Interviewer: The target is a lipocalin-like domain-containing protein from Dysgonomonas: MKHLSCVLLVVLVISCSSDNENEPEYIDNSLLWGSWYRKDTSVDSTVYIFKTDLCTSEYWETWPTTSKVDSYSWTYKLTKDNIILNDKHERPYKLAGNKLSVFENKSTWIEYTKVE

The starting nanobody, numbered sequentially along its chain, is: QVQLQESGGGLVQAGGSLRLSCAASGTTVSRNPNGWYRQAPGKEREFVATIRIGGSTYYADSVKGRFTISRDNAKNTVYLQMNSLKPEDTAVYYCAVVIMTPFPTRYWGQGTQVTVSS

Co-folded model of the target and the binder:
Amino acid sequence: MKHLSCVLLVVLVISCSSDNENEPEYIDNSLLWGSWYRKDTSVDSTVYIFKTDLCTSEYWETWPTTSKVDSYSWTYKLTKDNIILNDKHERPYKLAGNKLSVFENKSTWIEYTKVE
Amino acid sequence: QVQLQESGGGLVQAGGSLRLSCAASGTTVSRNPNGWYRQAPGKEREFVATIRIGGSTYYADSVKGRFTISRDNAKNTVYLQMNSLKPEDTAVYYCAVVIMTPFPTRYWGQGTQVTVSS
């Protein structure tokens, strides 16, 4: 028990050092905070809402009146090049001024505009 | 992978009818919004019809009363019944689906040509 505890502590220290060296470099996400809009077609649009640790996607339709049809929320973190959803799903992104681009559908960059 | 395959296009006389089909794979049509769009040569792609998850439908004014969107969940297929066709309905018709997770993503079929002769 004591010998195993000492070995576990040494392994945990080494694992923590290795884990730190292998962890993604998460960055401050405050530039994403707020709502980002795209008119998808004449009858629908998409909104992303970034809060401190949640990303909400909303699907809106203009008929019969403009309304939110569906939404989903995911935890998120940022690296330099990716939005990481639920600690699992990486999506490349670019921020430039009031524009957010996200690489969707494994083939396509989609651009959203900040809503003020 | 999500794939959409349109069929049922062709040449038809004015006043005639066609039924377009959109067979989906990699997604379930009953759990997502689905729509039909069209593009005539030299024009932008325009909205035609959409069907909501709950079954509510909406149509562009130019086709309302003549076109009907529907789906068959057992066949995982979306349809566009086009009646009283006019030469101005001539276009490539595309189906589309929006999938919400993790980000809303729109997928397009490859299109089917509809040509309405006078």
């Amino acid at each position: 028990m004591k010998h195993l505890s000492c070995v576990l502590l040494v392994v945990l220290v080494i694992s923590c050092s290795s884990d730190n060296e292998n962890e993604p470099e998460y960055i401050d996400n405050s530039l994403l905070w707020g709502s980002w809009y795209r008119k998808d077609t004449s009858v629908d649009s998409t909104v992303y809402i970034f809060k401190t640790d949640l990303c909400t996607s909303e699907y809106w339709e203009t008929w019969p009146t403009t309304s939110k049809v569906d939404s989903y929320s995911w935890t998120y973190k940022l690296t330099k090049d990716n939005i990481i959803l639920n600690d699992k799903h990486e999506r490349p992104y670019k921020l430039a001024g009031n524009k957010l681009s996200v690489f969707e559908n494994k083939s396509t960059w989609i651009e959203y505009t900040k809503v003020e | 992978q999500v794939q959409l395959q349109e069929s049922g296009g062709g040449l038809v006389q004015a006043g005639g009818s066609l039924r377009l089909s959109c067979a989906a794979s990699g997604t379930t049509v009953s759990r997502n919004p689905n729509g039909w769009y069209r593009q005539a040569p030299g024009k932008e792609r325009e909205f035609v019809a959409t069907i909501r998850i709950g079954g509510s439908t909406y149509y562009a004014d130019s086709v309302k009363g003549r076109f009907t969107i529907s789906r068959d969940n057992a066949k995982n297929t979306v349809y566009l019944q086009m009646n009283s066709l006019k030469p101005e309905d001539t276009a490539v018709y595309y189906c589309a689906v929006v999938i919400m997770t993790p980000f809303p993503t729109r997928y397009w079929g490859q299109g089917t040509q509809v040509t309405v002769s006078s």

Designer: All structures and binding effects here come from computation rather than measurement.

Interviewer: What does R52→T/T105→L do to the nanobody?

Designer: It is predicted to impair binding greatly. Originally, R52 in CDR2 forms a salt bridge with target E61 and a hydrogen bond to target W63's backbone, while T105 in CDR3 grazes target E104 and N105. The mutant cannot be placed reliably, and neither mutation can be blamed alone.

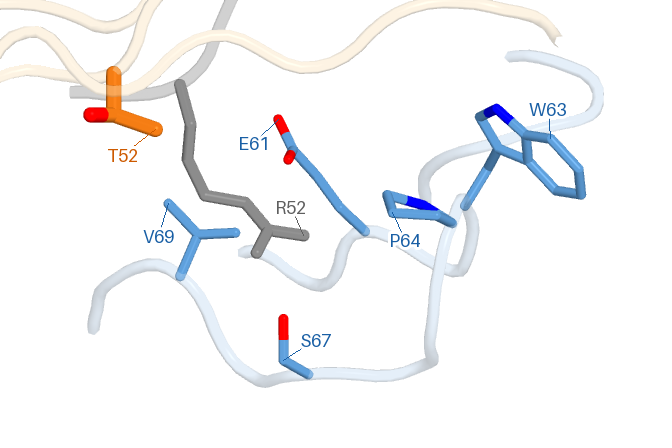
R52→T beside target E61 and W63, with the old side chain gray, the new one orange and target residues blue. Here and below, any dashes link polar atoms that lie close in one sampled model; the text counts only contacts that most of the models share.

Interviewer: How about P104→Y in CDR3?

Designer: That is predicted to improve binding, and becomes the baseline. Proline rests against target T46, Y48 and S57. Tyrosine also reaches target E58, Y59 and D70, hydrogen-bonding to D70 and, through its backbone, to Y48. Binder M100 shifts from that patch toward target W74. A large ring with a polar tip seems to suit the space.

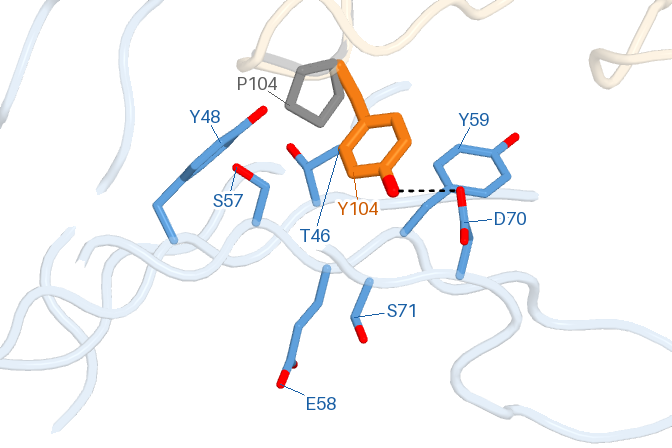
P104→Y among target Y48, S57, Y59 and D70.

Interviewer: And R52→G/P102→G?

Designer: Predicted binding improves, so both carry forward. G52 gives up the salt bridge to target E61, evidently dispensable here. G102 loses proline's packing but adds a backbone hydrogen bond to target W74, keeping one to S57. Binder I53 now meets target D70, and binder Y104 bonds to target S71's backbone. Added flexibility may let the loops settle, though this pair cannot apportion credit.

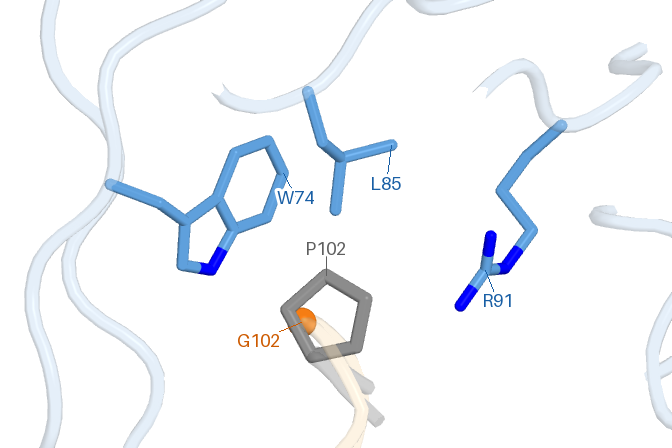
P102→G near target W74, L85 and R91.

Interviewer: What happens with P33→V/R106→K?

Designer: Binding is predicted to suffer badly. In the baseline, P33 in CDR1 lies against target Y59, and R106 in CDR3 pairs with target D44 and touches T41. Lysine keeps the charge, yet no dependable complex emerges, leaving the cause unresolved.

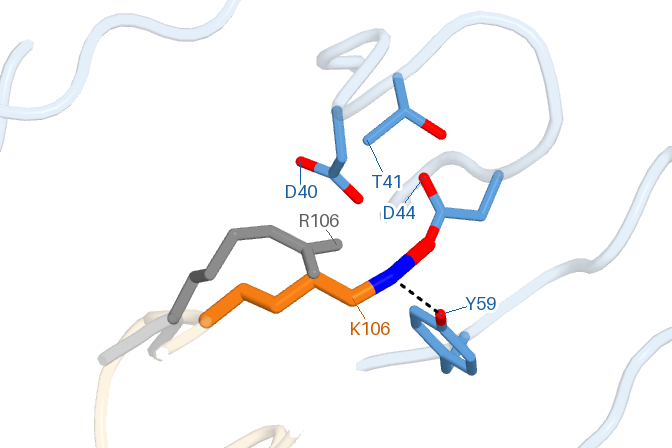
R106→K near target D40, T41 and D44.

Interviewer: What about I53→P in CDR2?

Designer: It is predicted to impair binding severely. Isoleucine leans on target V69 and D70, whereas proline makes no lasting contact. Its ring probably lacks the reach and may constrain the loop.

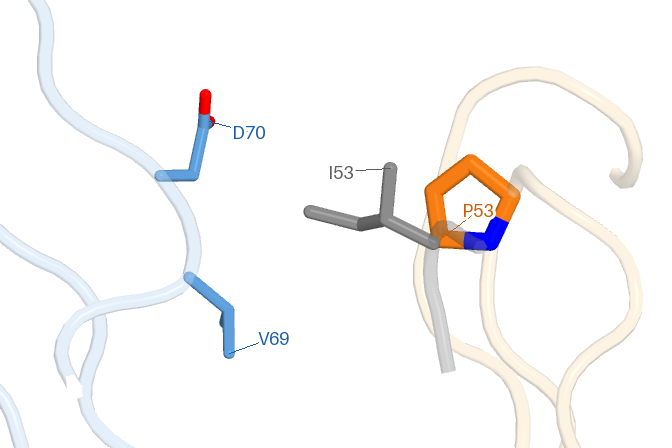
I53→P beside target V69 and D70.

Interviewer: How does V98→L in CDR3 fare?

Designer: Predicted binding weakens. Both side chains touch target Y59. The loop gains contacts with target Y72, but binder Y104 loses its packing against target D70 and its bond to S71. The extra bulk may nudge CDR3 aside.

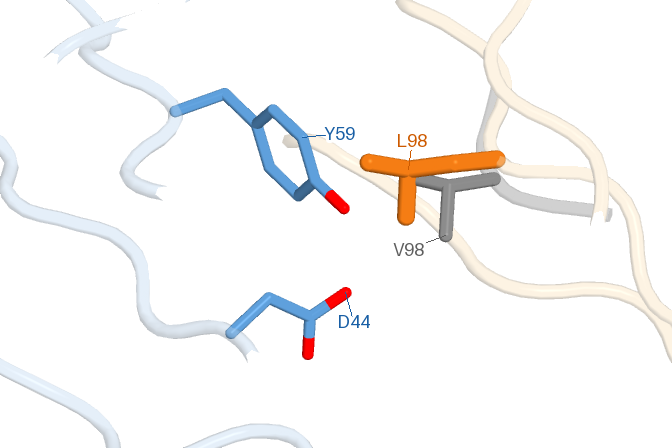
V98→L near target D44 and Y59.

Interviewer: And T101→E, in the same loop?

Designer: This mutation is predicted to improve binding, and joins the baseline. Threonine offers target R91 a backbone hydrogen bond. Glutamate instead forms a salt bridge with it, while its backbone bonds to target H89. Charge complementarity is the likely benefit, alongside added packing of binder M100 on target W74 and binder F103 on target I83.

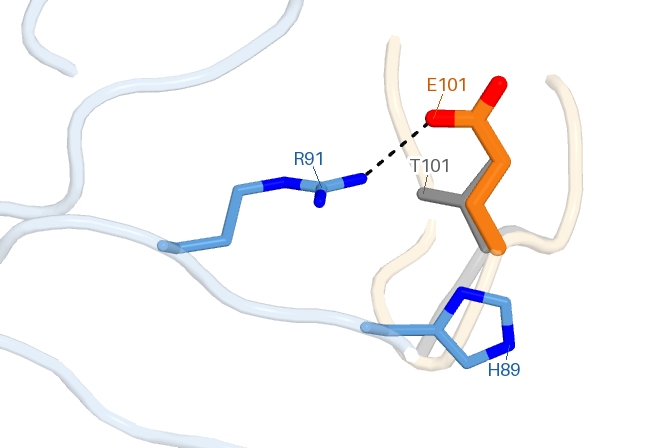
T101→E beside target H89 and R91.

Interviewer: What does G102→S do?

Designer: A large loss of binding is predicted. Glycine's backbone bonds to target S57 and W74, while the serine mutant has no trustworthy placement. Perhaps this turn lacks room for a side chain or needs glycine's backbone angles.

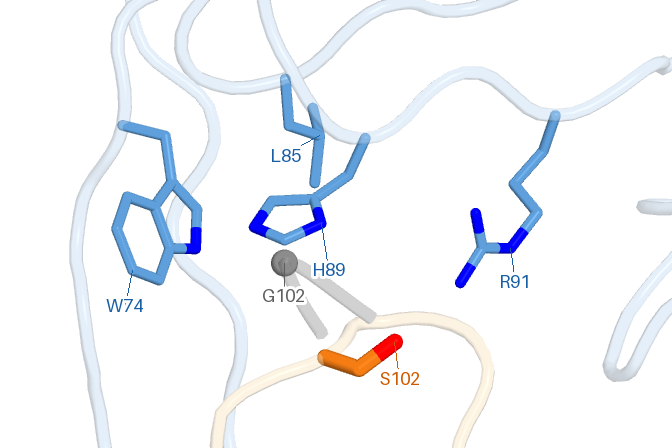
G102→S laid onto the earlier design's pose, near target W74, L85, H89 and R91.

Interviewer: What about Y104→D?

Designer: It is predicted to impair binding sharply. The ring spanning target T46, S57, E58, Y59 and D70 disappears, and the new arrangement is uncertain. Aspartate is plausibly too short, and its charge unwelcome near those acidic residues.

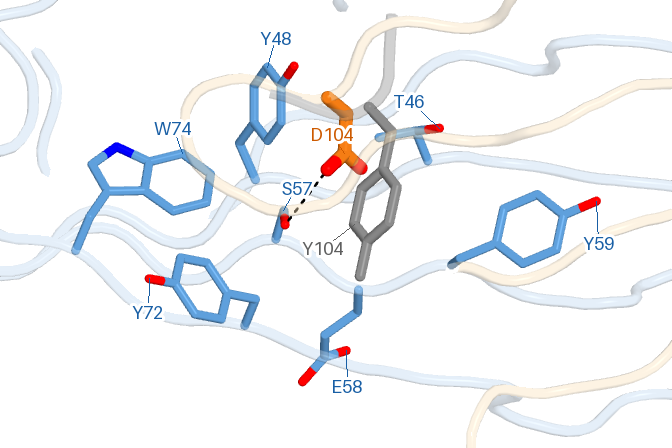
Y104→D among target T46, S57, E58 and Y59.

Interviewer: And I53→L/Y104→F?

Designer: Predicted binding falls steeply. Leucine loses isoleucine's hold on target Y59, E61 and D70. Phenylalanine keeps most of the ring packing but, lacking a hydroxyl, drops the bonds to target D70 and S71. Binder E101's salt bridge also goes. Either mutation could be responsible.

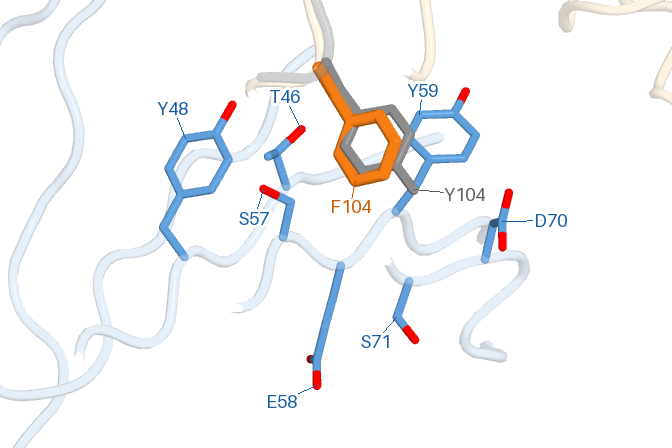
Y104→F among target Y59, D70 and S71.

Interviewer: How does V98→L/Y104→R turn out?

Designer: The pair is predicted to impair binding heavily. Both original residues touch target Y59, and the mutant finds no convincing position. Since V98→L alone did less harm on an earlier baseline, arginine probably adds damage, replacing the ring poorly despite nearby acidic residues.

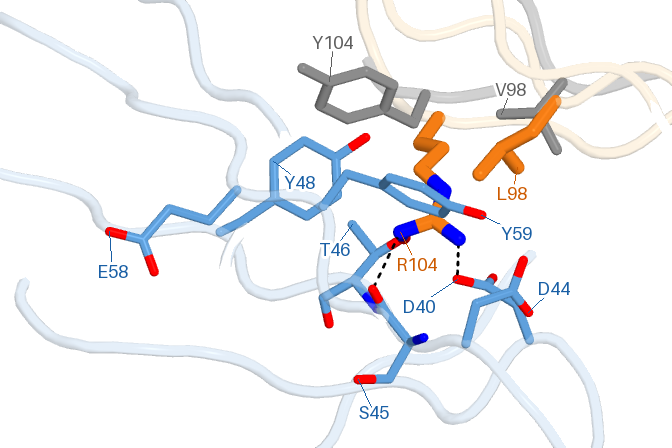
V98→L/Y104→R near target D44, Y48, E58 and Y59.

Interviewer: What comes of T105→H?

Designer: It is predicted to impair binding. Threonine touches target N105, and histidine adds packing against target E104 and a hydrogen bond to R91. However, binder E101 loses its salt bridge to that arginine, and binder Y104 its bond to target S71. The new contact may displace a more valuable one.

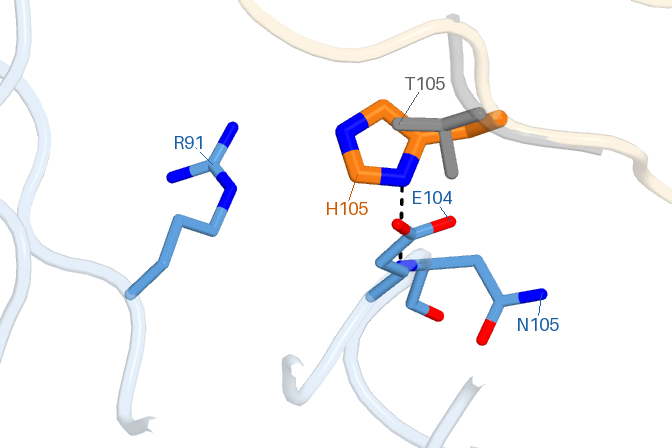
T105→H beside target R91, E104 and N105.

Interviewer: And G102→P, restoring the starting residue?

Designer: Predicted binding is much weaker. Proline packs against target W74, L85 and H89 but forfeits the backbone bond to W74, and binder I53 and E101 lose backbone bonds too. This isolates glycine's value in the current baseline, suggesting that backbone fit outweighs added packing.

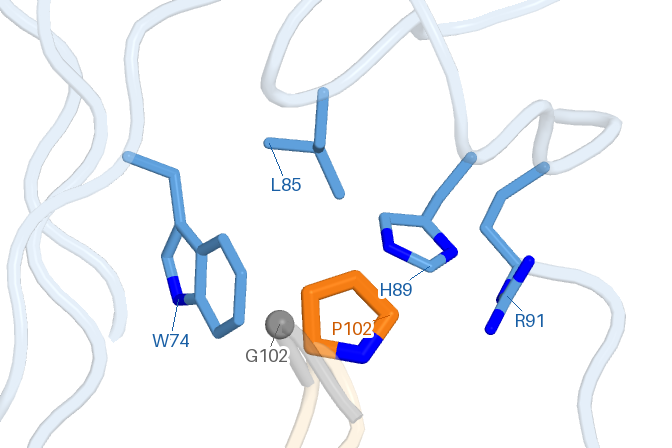
G102→P among target W74, L85, H89 and R91.

Interviewer: What about Y58→W/F103→L?

Designer: Together they are predicted to impair binding greatly. Y58 in CDR2 covers target V43 and W63, while F103 in CDR3 nestles among target Y48, I83, L85, R91 and V102. Tryptophan might crowd its site or leucine underfill the pocket, but the mutant's structure is too uncertain to tell.

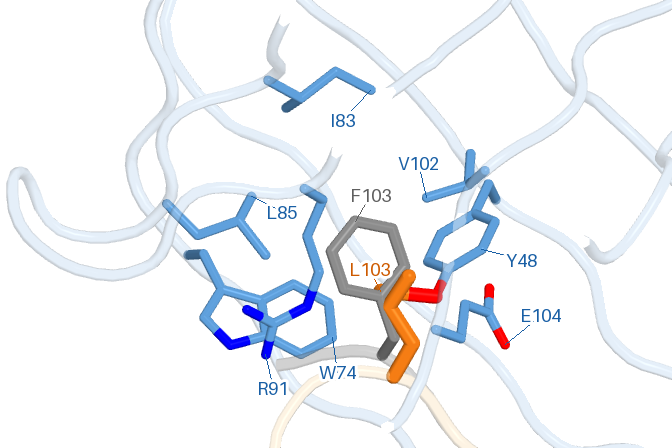
F103→L among target Y48, I83, L85 and V102.

Interviewer: How about V98→F?

Designer: A major drop in binding is predicted, with no reliable bound arrangement. Valine fits against target Y59. Since leucine also hurts, space there is probably limited.

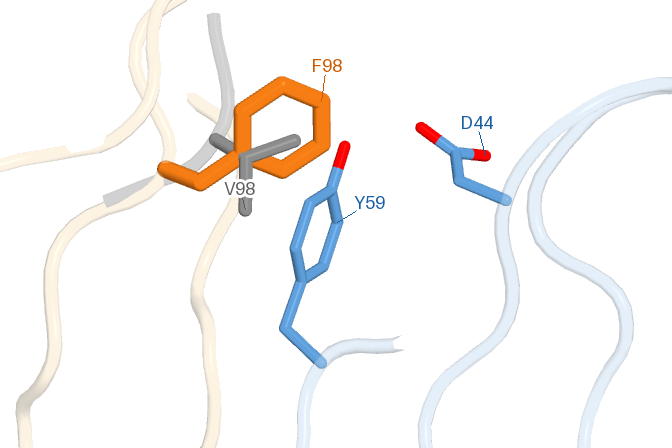
V98→F near target D44 and Y59.

Interviewer: What does Y104→Q do?

Designer: It is predicted to impair binding strongly. Glutamine leaves tyrosine's site for target E104, N105 and I110, while binder I53 and E101 lose backbone bonds. Polarity without the ring apparently cannot anchor the loop.

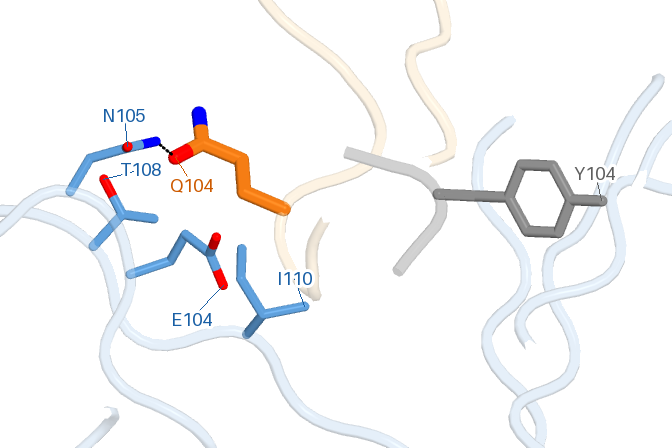
Y104→Q with the old binder laid onto the new pose, near target E104, N105 and I110.

Interviewer: And P33→I/I53→T?

Designer: Predicted binding deteriorates sharply. I33 still touches target Y59, but T53 keeps none of isoleucine's contacts steadily. Binder T50 and S56 let go of target W63, and binder Y58 of target V43. CDR2 seems to lift away, though either mutation could cause that.

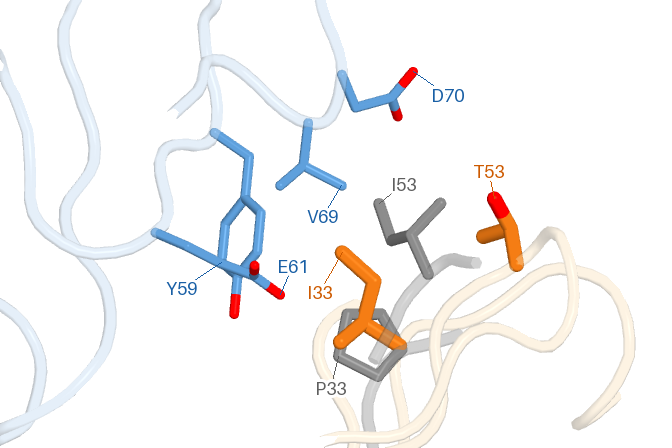
P33→I/I53→T near target Y59, E61, V69 and D70.

Interviewer: Which design is best overall?

Designer: The one carrying R52→G/T101→E/P102→G/P104→Y, predicted to bind far better than the start, with a confidently modelled interface: QVQLQESGGGLVQAGGSLRLSCAASGTTVSRNPNGWYRQAPGKEREFVATIGIGGSTYYADSVKGRFTISRDNAKNTVYLQMNSLKPEDTAVYYCAVVIMEGFYTRYWGQGTQVTVSS

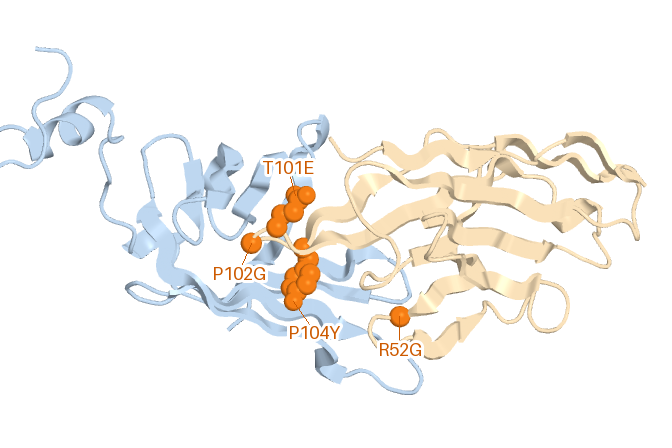
The final complex, with the target pale blue, the binder pale orange and side chains differing from the start as orange spheres.

Interviewer: So what does this target want from a binder?

Designer: The predictions favor an interface led by CDR3: F103 in the largely hydrophobic pocket, tyrosine at 104 for packing and hydrogen bonds, glutamate at 101 facing target R91, glycine at 102 and compact valine at 98. Binder R106 pairs with target D44. In support, binder P33 and I53 meet target Y59, and binder T50, S56 and Y58 gather around target W63. The evidence for positions 33, 58, 103 and 106 comes only from contacts and paired mutations.

The predictions disfavor extra bulk at 98, serine or proline at 102, replacing Y104 or I53, and new contacts that cost the salt bridge to target R91.